Interviewer: The target is a bacterial MarR family transcriptional regulator: MSDEISAGGKTPAPKAGGAPDYDEERLARLIRLAARSFNRSLQMRLTSEGVTFGQWIFLRILWKSDGLSQRELAERANLTEPTTHTALLRMEEQGFIARRNVGDNKRRVHAFLTERGWELRDVLEPMAVESNDIAVKGLSEVEVKVLRHGLTTIIRNLEQDEKDGAARGLRVPPTRSLAKI

The starting minibinder is: SFRLTPAEYREIMRLIEQLQEEFRAAAARAKTASGEERAALEARMNKLQNDLYILLTDNGIDQKPYSEILDYD

Backbone model:
Amino acid sequence: MSDEISAGGKTPAPKAGGAPDYDEERLARLIRLAARSFNRSLQMRLTSEGVTFGQWIFLRILWKSDGLSQRELAERANLTEPTTHTALLRMEEQGFIARRNVGDNKRRVHAFLTERGWELRDVLEPMAVESNDIAVKGLSEVEVKVLRHGLTTIIRNLEQDEKDGAARGLRVPPTRSLAKI
Amino acid sequence: SFRLTPAEYREIMRLIEQLQEEFRAAAARAKTASGEERAALEARMNKLQNDLYILLTDNGIDQKPYSEILDYD
Repeated sequence: MSDEISAGGKTPAPKAGGAPDYDEERLARLIRLAARSFNRSLQMRLTSEGVTFGQWIFLRILWKSDGLSQRELAERANLTEPTTHTALLRMEEQGFIARRNVGDNKRRVHAFLTERGWELRDVLEPMAVESNDIAVKGLSEVEVKVLRHGLTTIIRNLEQDEKDGAARGLRVPPTRSLAKI
Repeated sequence: SFRLTPAEYREIMRLIEQLQEEFRAAAARAKTASGEERAALEARMNKLQNDLYILLTDNGIDQKPYSEILDYD
């Protein structure tokens, strides 16, 4: 359970019935909550097909570029090789991929989608689309376009802020709770 | 359906514990490191956070005991 410091100091008294009051949340908080909800919505659907969120990440990479090595997969997923290895072994056991040598180097094992791994694209990609359609239910096409523009603007501004901070010697630190380890 | 055997569960937990230890070791070294070494240690720590998130989520393990490392509690 997160023990966040209380949000803004002008929060009204809690309402009976327990419904969240999102009108007073900062955009950063709303974005984090929305992202978590998107992930849970997708995970819920993936589970019905026996696929984990981590496997979904590797499947998406392989659907675009089949036959990648474990190292290449780990890099594109931004995960370590041991974590990637564990996922690939499970995916092979489940029949989503086959690991094979490429070229003369018997130590270079690459992951290739099986027929079932390719067929999963037709099943799983519509689930991701459905999650997004549900998420924007009640918004008009114009509202979705404005939202998309707003989010990309925020991303660009914050990427620039990070570059500006780095030029002044600032970096993205690890979590502040590390002092308590 | 997707399920872990007891042996698979133990192997996943061993990996999680190893990643936690690596994270703490990198954090300790970063306290006294500077320049490029500190930047590299901090980048490794962020990568280890991703690993922990995926391992915990994929295997249905309660994330709350790991919240301080995952930076989302």

Designer: All structures and binding outcomes here are predictions from modeled complexes, not measurements.

Interviewer: What is the expected effect of changing the binder's tyrosine 72 to glutamate?

Designer: Essentially none, so the starting design stays. Tyr72, in the binder's tail, has no stable target contact. Glu72 hydrogen-bonds to the target's Arg32, but through backbone, which may explain why the new charge adds little.

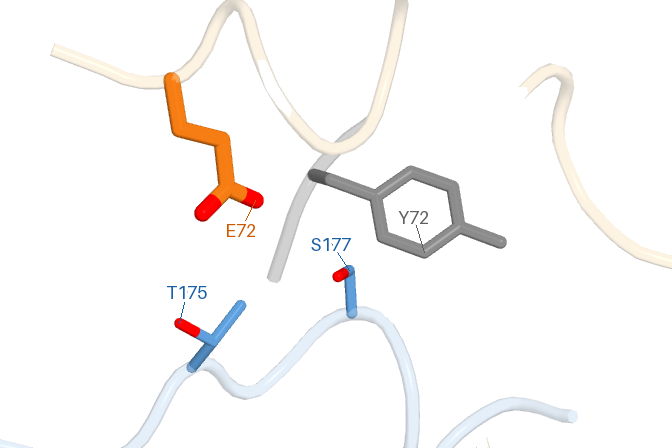
Tyrosine 72 to glutamate near the target's Thr175 and Ser177, with the old side chain gray, the new one orange and target residues blue. Throughout, dashed lines are the polar contacts of just the one model drawn; the discussion ignores those that don't recur across predictions.

Interviewer: Is weaker binding predicted with aspartate 51 to lysine plus isoleucine 69 to valine?

Designer: Yes, weaker binding is predicted, and neither is kept. Asp51, in the binder's second helix, sits against the target's Leu79 and hydrogen-bonds to Thr80 and Thr83, while Ile69 in the third helix only grazes the target's Ser177. The variant has no reliable placement. A long, positive lysine may suit that polar site poorly, but the two changes can't be separated.

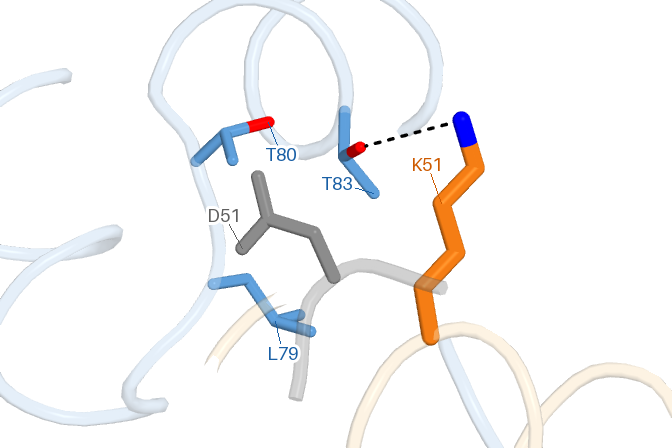
Aspartate 51 to lysine, with the target's Leu79, Thr80 and Thr83.

Interviewer: Is predicted binding lost with aspartate 73 to arginine?

Designer: No, it's predicted to hold about level, and the change isn't adopted. The binder's last residue goes from no lasting contact to a salt bridge with the target's Glu4. It also nears the target's positive Arg29, so attraction and repulsion may cancel.

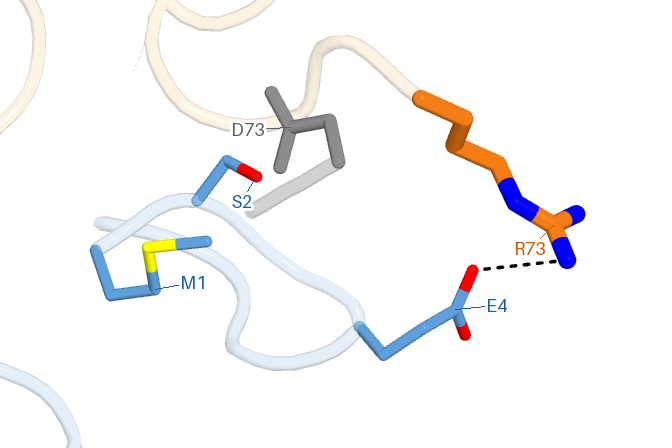
Aspartate 73 to arginine, with the target's Met1, Ser2 and Glu4.

Interviewer: What should alanine 39 to isoleucine and lysine 47 to arginine do together?

Designer: They are expected to enhance binding, giving the best design so far. Both lie in the second helix. Arg47 rests on the target's Asn78, Leu79 and Thr80, as lysine did, while Ile39 gives up alanine's faint touch on the target's Arg171. The binder shifts, and its Asp71 gains a salt bridge to the target's Arg36. That may help, but neither change can take the credit alone.

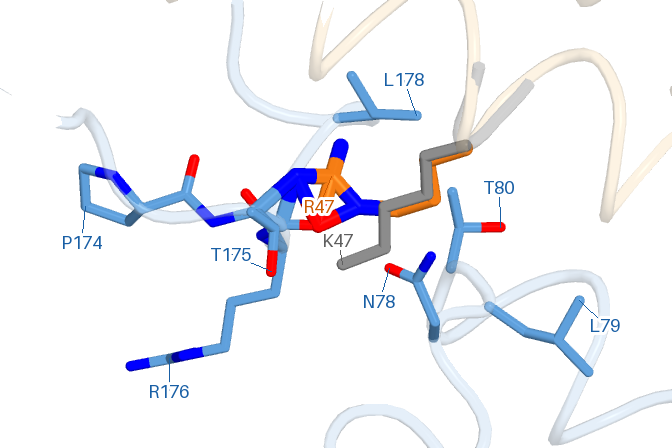
Lysine 47 to arginine, with target residues including Asn78, Leu79 and Thr80.

Interviewer: Is the asparagine 59 to methionine variant predicted to bind less well than that design?

Designer: Yes, much weaker binding is expected, so asparagine stays. From the second helix, Asn59 hydrogen-bonds to the target's Arg90. Methionine's greasy side chain is a poor substitute for that amide, which may be why no convincing complex emerges.

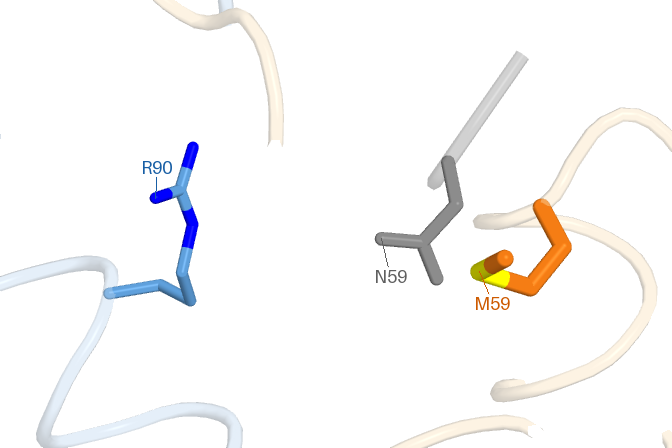
Asparagine 59 to methionine, with the target's Arg90.

Interviewer: Does modeled binding suffer with leucine 70 to phenylalanine?

Designer: Yes, predicted binding falls sharply, and leucine stays. Leu70, in the third helix, only brushes the target's Arg36, and Phe70 finds no steady partner. The binder moves, gaining contacts near the target's C-terminus while its Ile54 loses the target's Phe53 and Thr83. The ring may disturb how the binder sits.

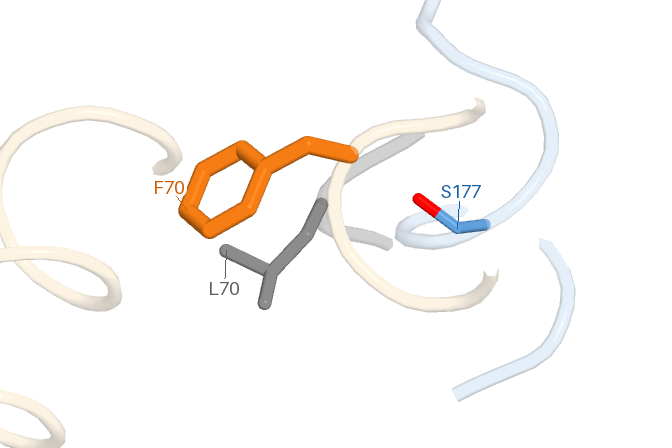
Leucine 70 to phenylalanine, with the target's Ser177.

Interviewer: What is the expected effect of aspartate 58 to alanine?

Designer: It is expected to diminish binding greatly, so it is dropped. Asp58, in the second helix, hydrogen-bonds to the target's Thr52 and the backbone of its Gly54. Alanine's methyl can make neither bond, and the variant has no dependable binding position. That suggests Asp58 is an anchor.

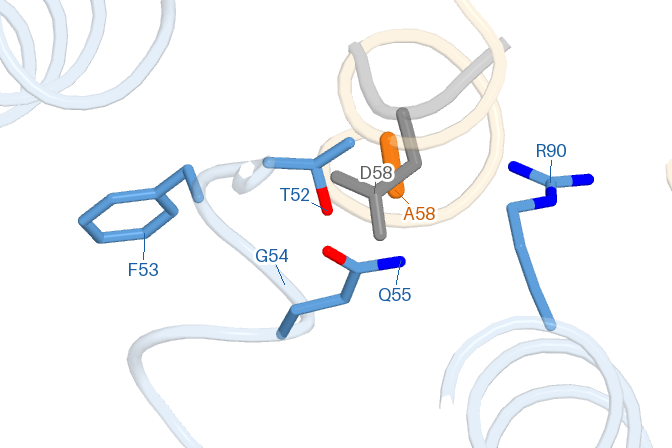
Aspartate 58 to alanine, with target residues including Thr52, Phe53 and Gly54.

Interviewer: Is weaker binding expected from leucine 55 to serine with leucine 70 to glutamine?

Designer: Yes, far weaker in the prediction, and both leucines stay. Leu55 lies against the target's Thr83, and Leu70 skims its Arg36. With both made polar, the binder has no credible placement. Lost hydrophobic packing, at the interface or within the binder, could explain it, though either change might be responsible.

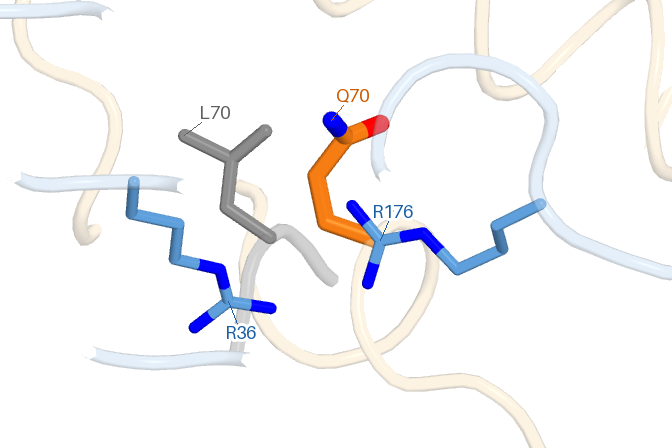
Leucine 70 to glutamine, with the target's Arg36 and Arg176.

Interviewer: Is binding predicted to be lost with aspartate 51 to asparagine?

Designer: Yes, predicted binding declines, so it isn't kept. Asn51 is similar in size but neutral, and still hydrogen-bonds to the target's Thr80, as well as Thr83. However, the binder shifts: its Arg47 leaves the target's Leu79, its Asn50 loses a hydrogen bond to the backbone of Asn78, and its Tyr53 trades the target's Phe53 for Gln43. Those losses may outweigh the bonds retained.

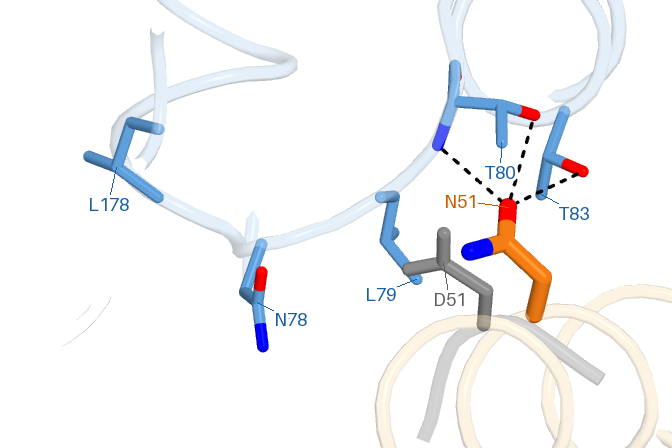
Aspartate 51 to asparagine, with target residues including Leu79, Thr80 and Thr83.

Interviewer: What do you expect from isoleucine 39 to valine?

Designer: Weaker binding is expected, so Ile39 stays. Valine is one carbon smaller, and neither residue holds a steady target contact in this comparison. The binder shifts, but the contacts don't explain the decline.

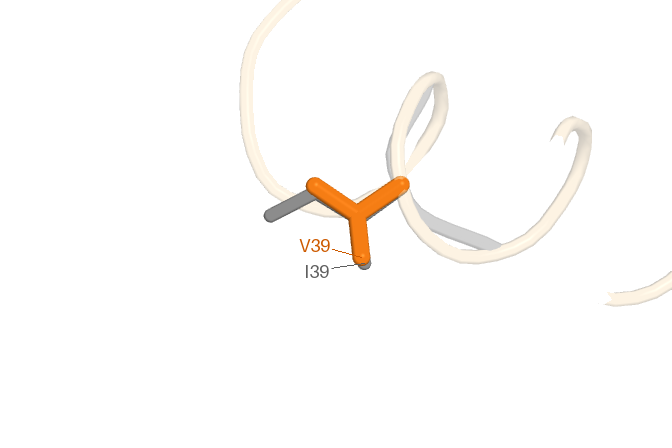
Isoleucine 39 to valine, with no target residue close enough to draw.

Interviewer: Is the arginine 44 to tyrosine variant expected to bind less well than the best design so far?

Designer: No, comparable binding is predicted, and the design stays as it is. Arg44, in the second helix, leans on the target's last residue, Ile181. Tyrosine lets go of it, so that contact seems dispensable.

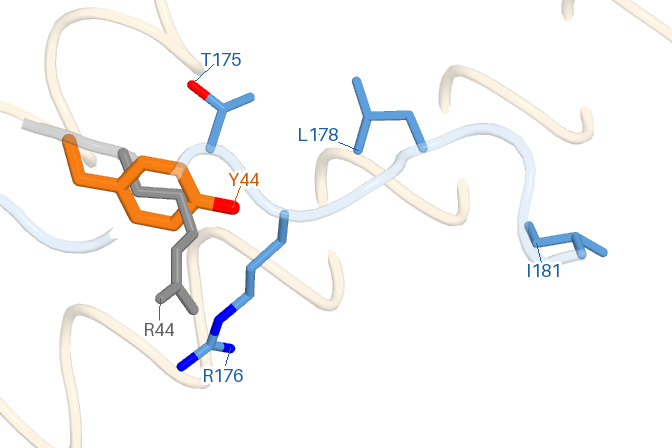
Arginine 44 to tyrosine, with the target's Thr175, Arg176, Leu178 and Ile181.

Interviewer: Does computed binding drop with isoleucine 39 to tyrosine plus aspartate 51 to glutamate?

Designer: Yes, it's predicted to drop, and neither carries forward. Tyr39 has no stable contact, just like Ile39. Glu51 hydrogen-bonds to the target's Thr80 and Thr83 but leaves Leu79, and the binder's Arg47 comes away from the whole Asn78 to Thr80 loop. The longer acid may push the helix away there, though Tyr39 could contribute too.

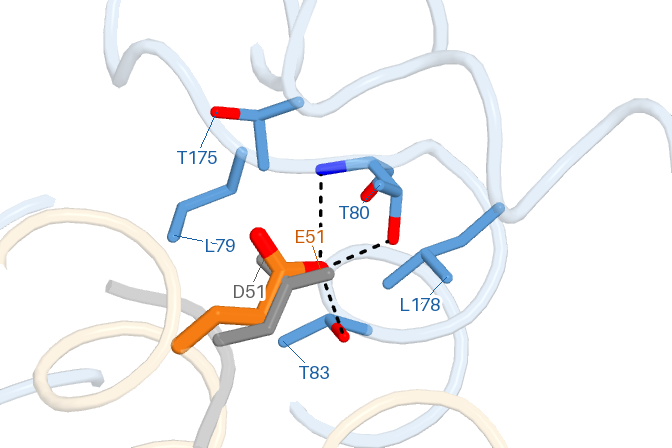
Aspartate 51 to glutamate, with target residues including Leu79, Thr80 and Thr83.

Interviewer: What is the expected effect of tyrosine 53 to leucine?

Designer: A large loss of binding is expected, so tyrosine stays. The binder's Tyr53, in the second helix, packs against the target's Phe53, whereas leucine only grazes the target's Asn39. The binder's Arg47 also slips off the target's Asn78 and Leu79. Contact between the two rings probably helps seat the helix.

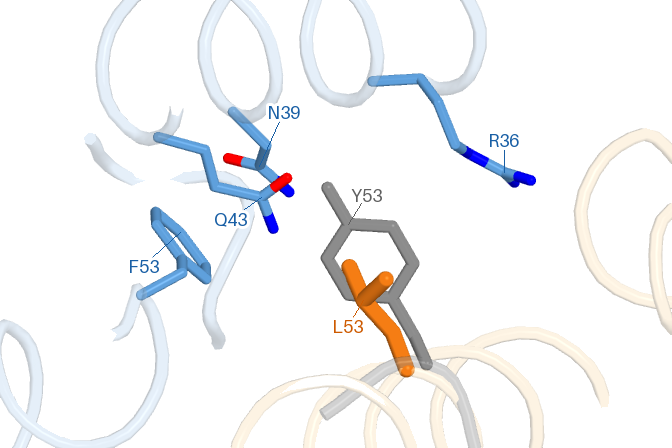
Tyrosine 53 to leucine, with the target's Arg36, Asn39, Gln43 and Phe53.

Interviewer: Is weaker binding predicted with glutamate 42 to glutamine?

Designer: No, better binding is predicted, and this becomes the best design so far. At the start, Glu42 in the second helix formed a salt bridge with the target's Arg171, but by now it has no steady partner, and neither does Gln42. The change removes a negative charge, though the contacts don't show why that helps.

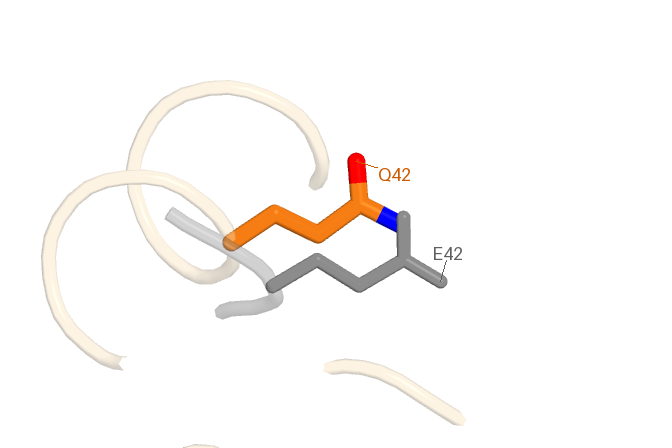
Glutamate 42 to glutamine, with no target residue close enough to draw.

Interviewer: Is predicted binding lost with aspartate 51 to serine?

Designer: No, a large gain is predicted, making this the best design so far. Ser51 keeps the hydrogen bond to the backbone of the target's Thr80 and the packing on Thr83, while giving up aspartate's other contacts. Neutral asparagine fared worse, so removing the charge isn't sufficient. The variants with longer lysine and glutamate also fared worse, albeit alongside other changes. My inference is that this tight spot prefers a small hydrogen-bonding side chain.

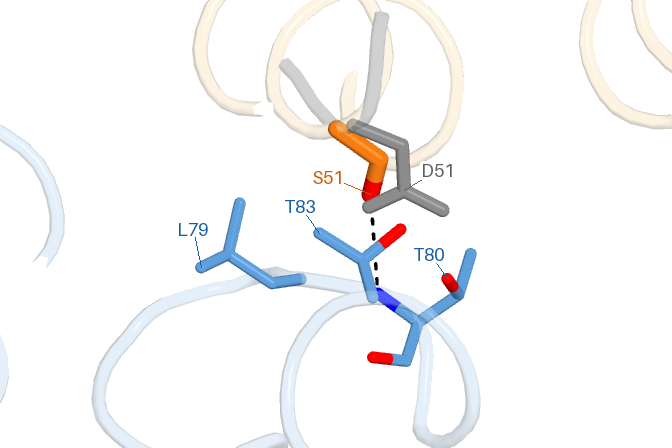
Aspartate 51 to serine, with the target's Leu79, Thr80 and Thr83.

Interviewer: What should phenylalanine 2 to leucine do?

Designer: It is expected to have little effect, and isn't adopted. Phe2, in the binder's opening loop, began against the target's Arg90 but no longer holds a contact. Leu2 only brushes the target's Arg90 and Glu93, so this end seems to contribute little.

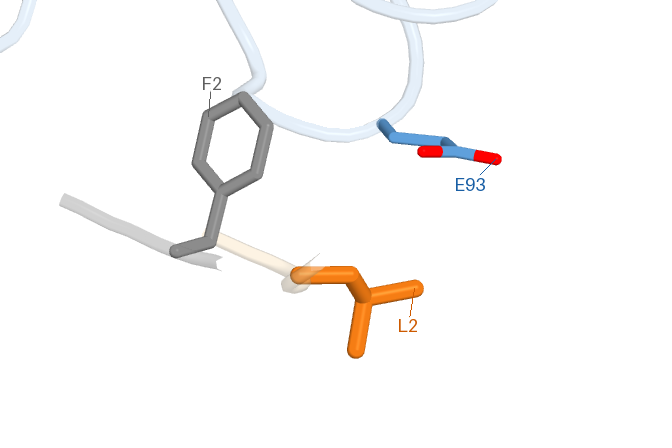
Phenylalanine 2 to leucine, with the target's Glu93.

Interviewer: Is a variant with glutamine 42 to alanine and isoleucine 54 to phenylalanine predicted to bind less well?

Designer: Yes, weaker binding is expected, and both are set aside. Position 42 has no stable contact either way. The binder's Ile54 nestles among the target's Phe53, Gly54, Ile57 and Leu79. Phenylalanine reaches the target's Phe58, Thr83 and Ala87 instead of Phe53 and Ile57, and the binder's Tyr53 loses its ring partner too. The larger side chain may reseat the helix, though its effect isn't isolated.

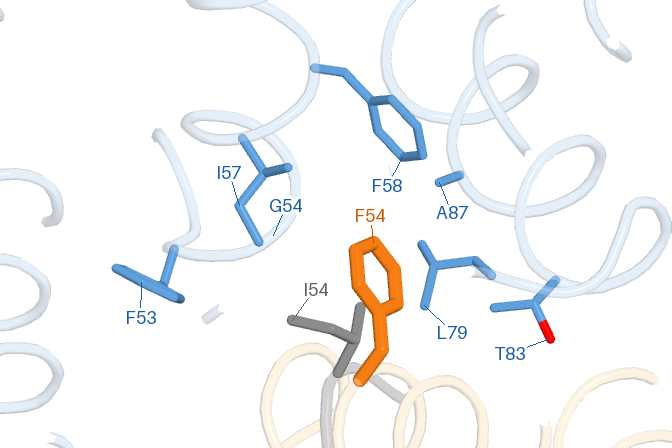
Isoleucine 54 to phenylalanine, with target residues including Phe53, Gly54, Ile57, Phe58 and Leu79.

Interviewer: Which design is best overall?

Designer: The one carrying alanine 39 to isoleucine, glutamate 42 to glutamine, lysine 47 to arginine and aspartate 51 to serine. It is predicted to bind far better than the start, with a confidently modeled interface: SFRLTPAEYREIMRLIEQLQEEFRAAAARAKTASGEERIALQARMNRLQNSLYILLTDNGIDQKPYSEILDYD

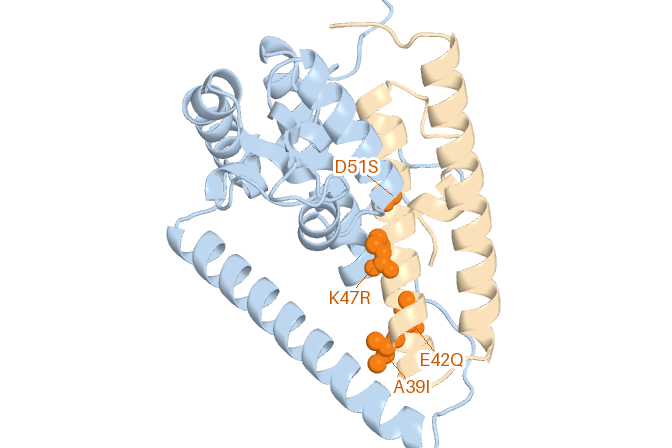
The final complex, with the target pale blue, the binder pale orange and the changed side chains as orange spheres.

Interviewer: What does this target want from a binder?

Designer: The predictions favor an interface carried by the binder's second helix. At one end of the main patch, Arg47 lies along the target's Asn78 to Thr80 loop, Asn50 hydrogen-bonds to the backbone of Asn78, and a small serine at 51 bonds to the backbone of Thr80. At the other, Asp58 accepts hydrogen bonds from the target's Thr52 and Gly54, with a polar Asn59 favored next door.

Between them, the predictions favor an aromatic at binder position 53 against the target's Phe53, and aliphatic side chains at 54 and 55 against its Ile57, Leu79 and Thr83. Further out, they favor neutral glutamine over glutamate at 42, and isoleucine over valine at 39, which in the final model rests on the target's Glu162 and Ala166. Leu70 and Asp71 hold the third helix near the target's Arg32 and Arg36.

The models argue against larger side chains at binder position 51, stripping the polar groups from 58 or 59, and removing the ring at 53. They also disfavor phenylalanine at 70 and, less certainly, phenylalanine at 54 or polar replacements for Leu55 and Leu70. Positions 2, 44, 72 and 73 tolerate the changes tried, with little predicted gain or loss.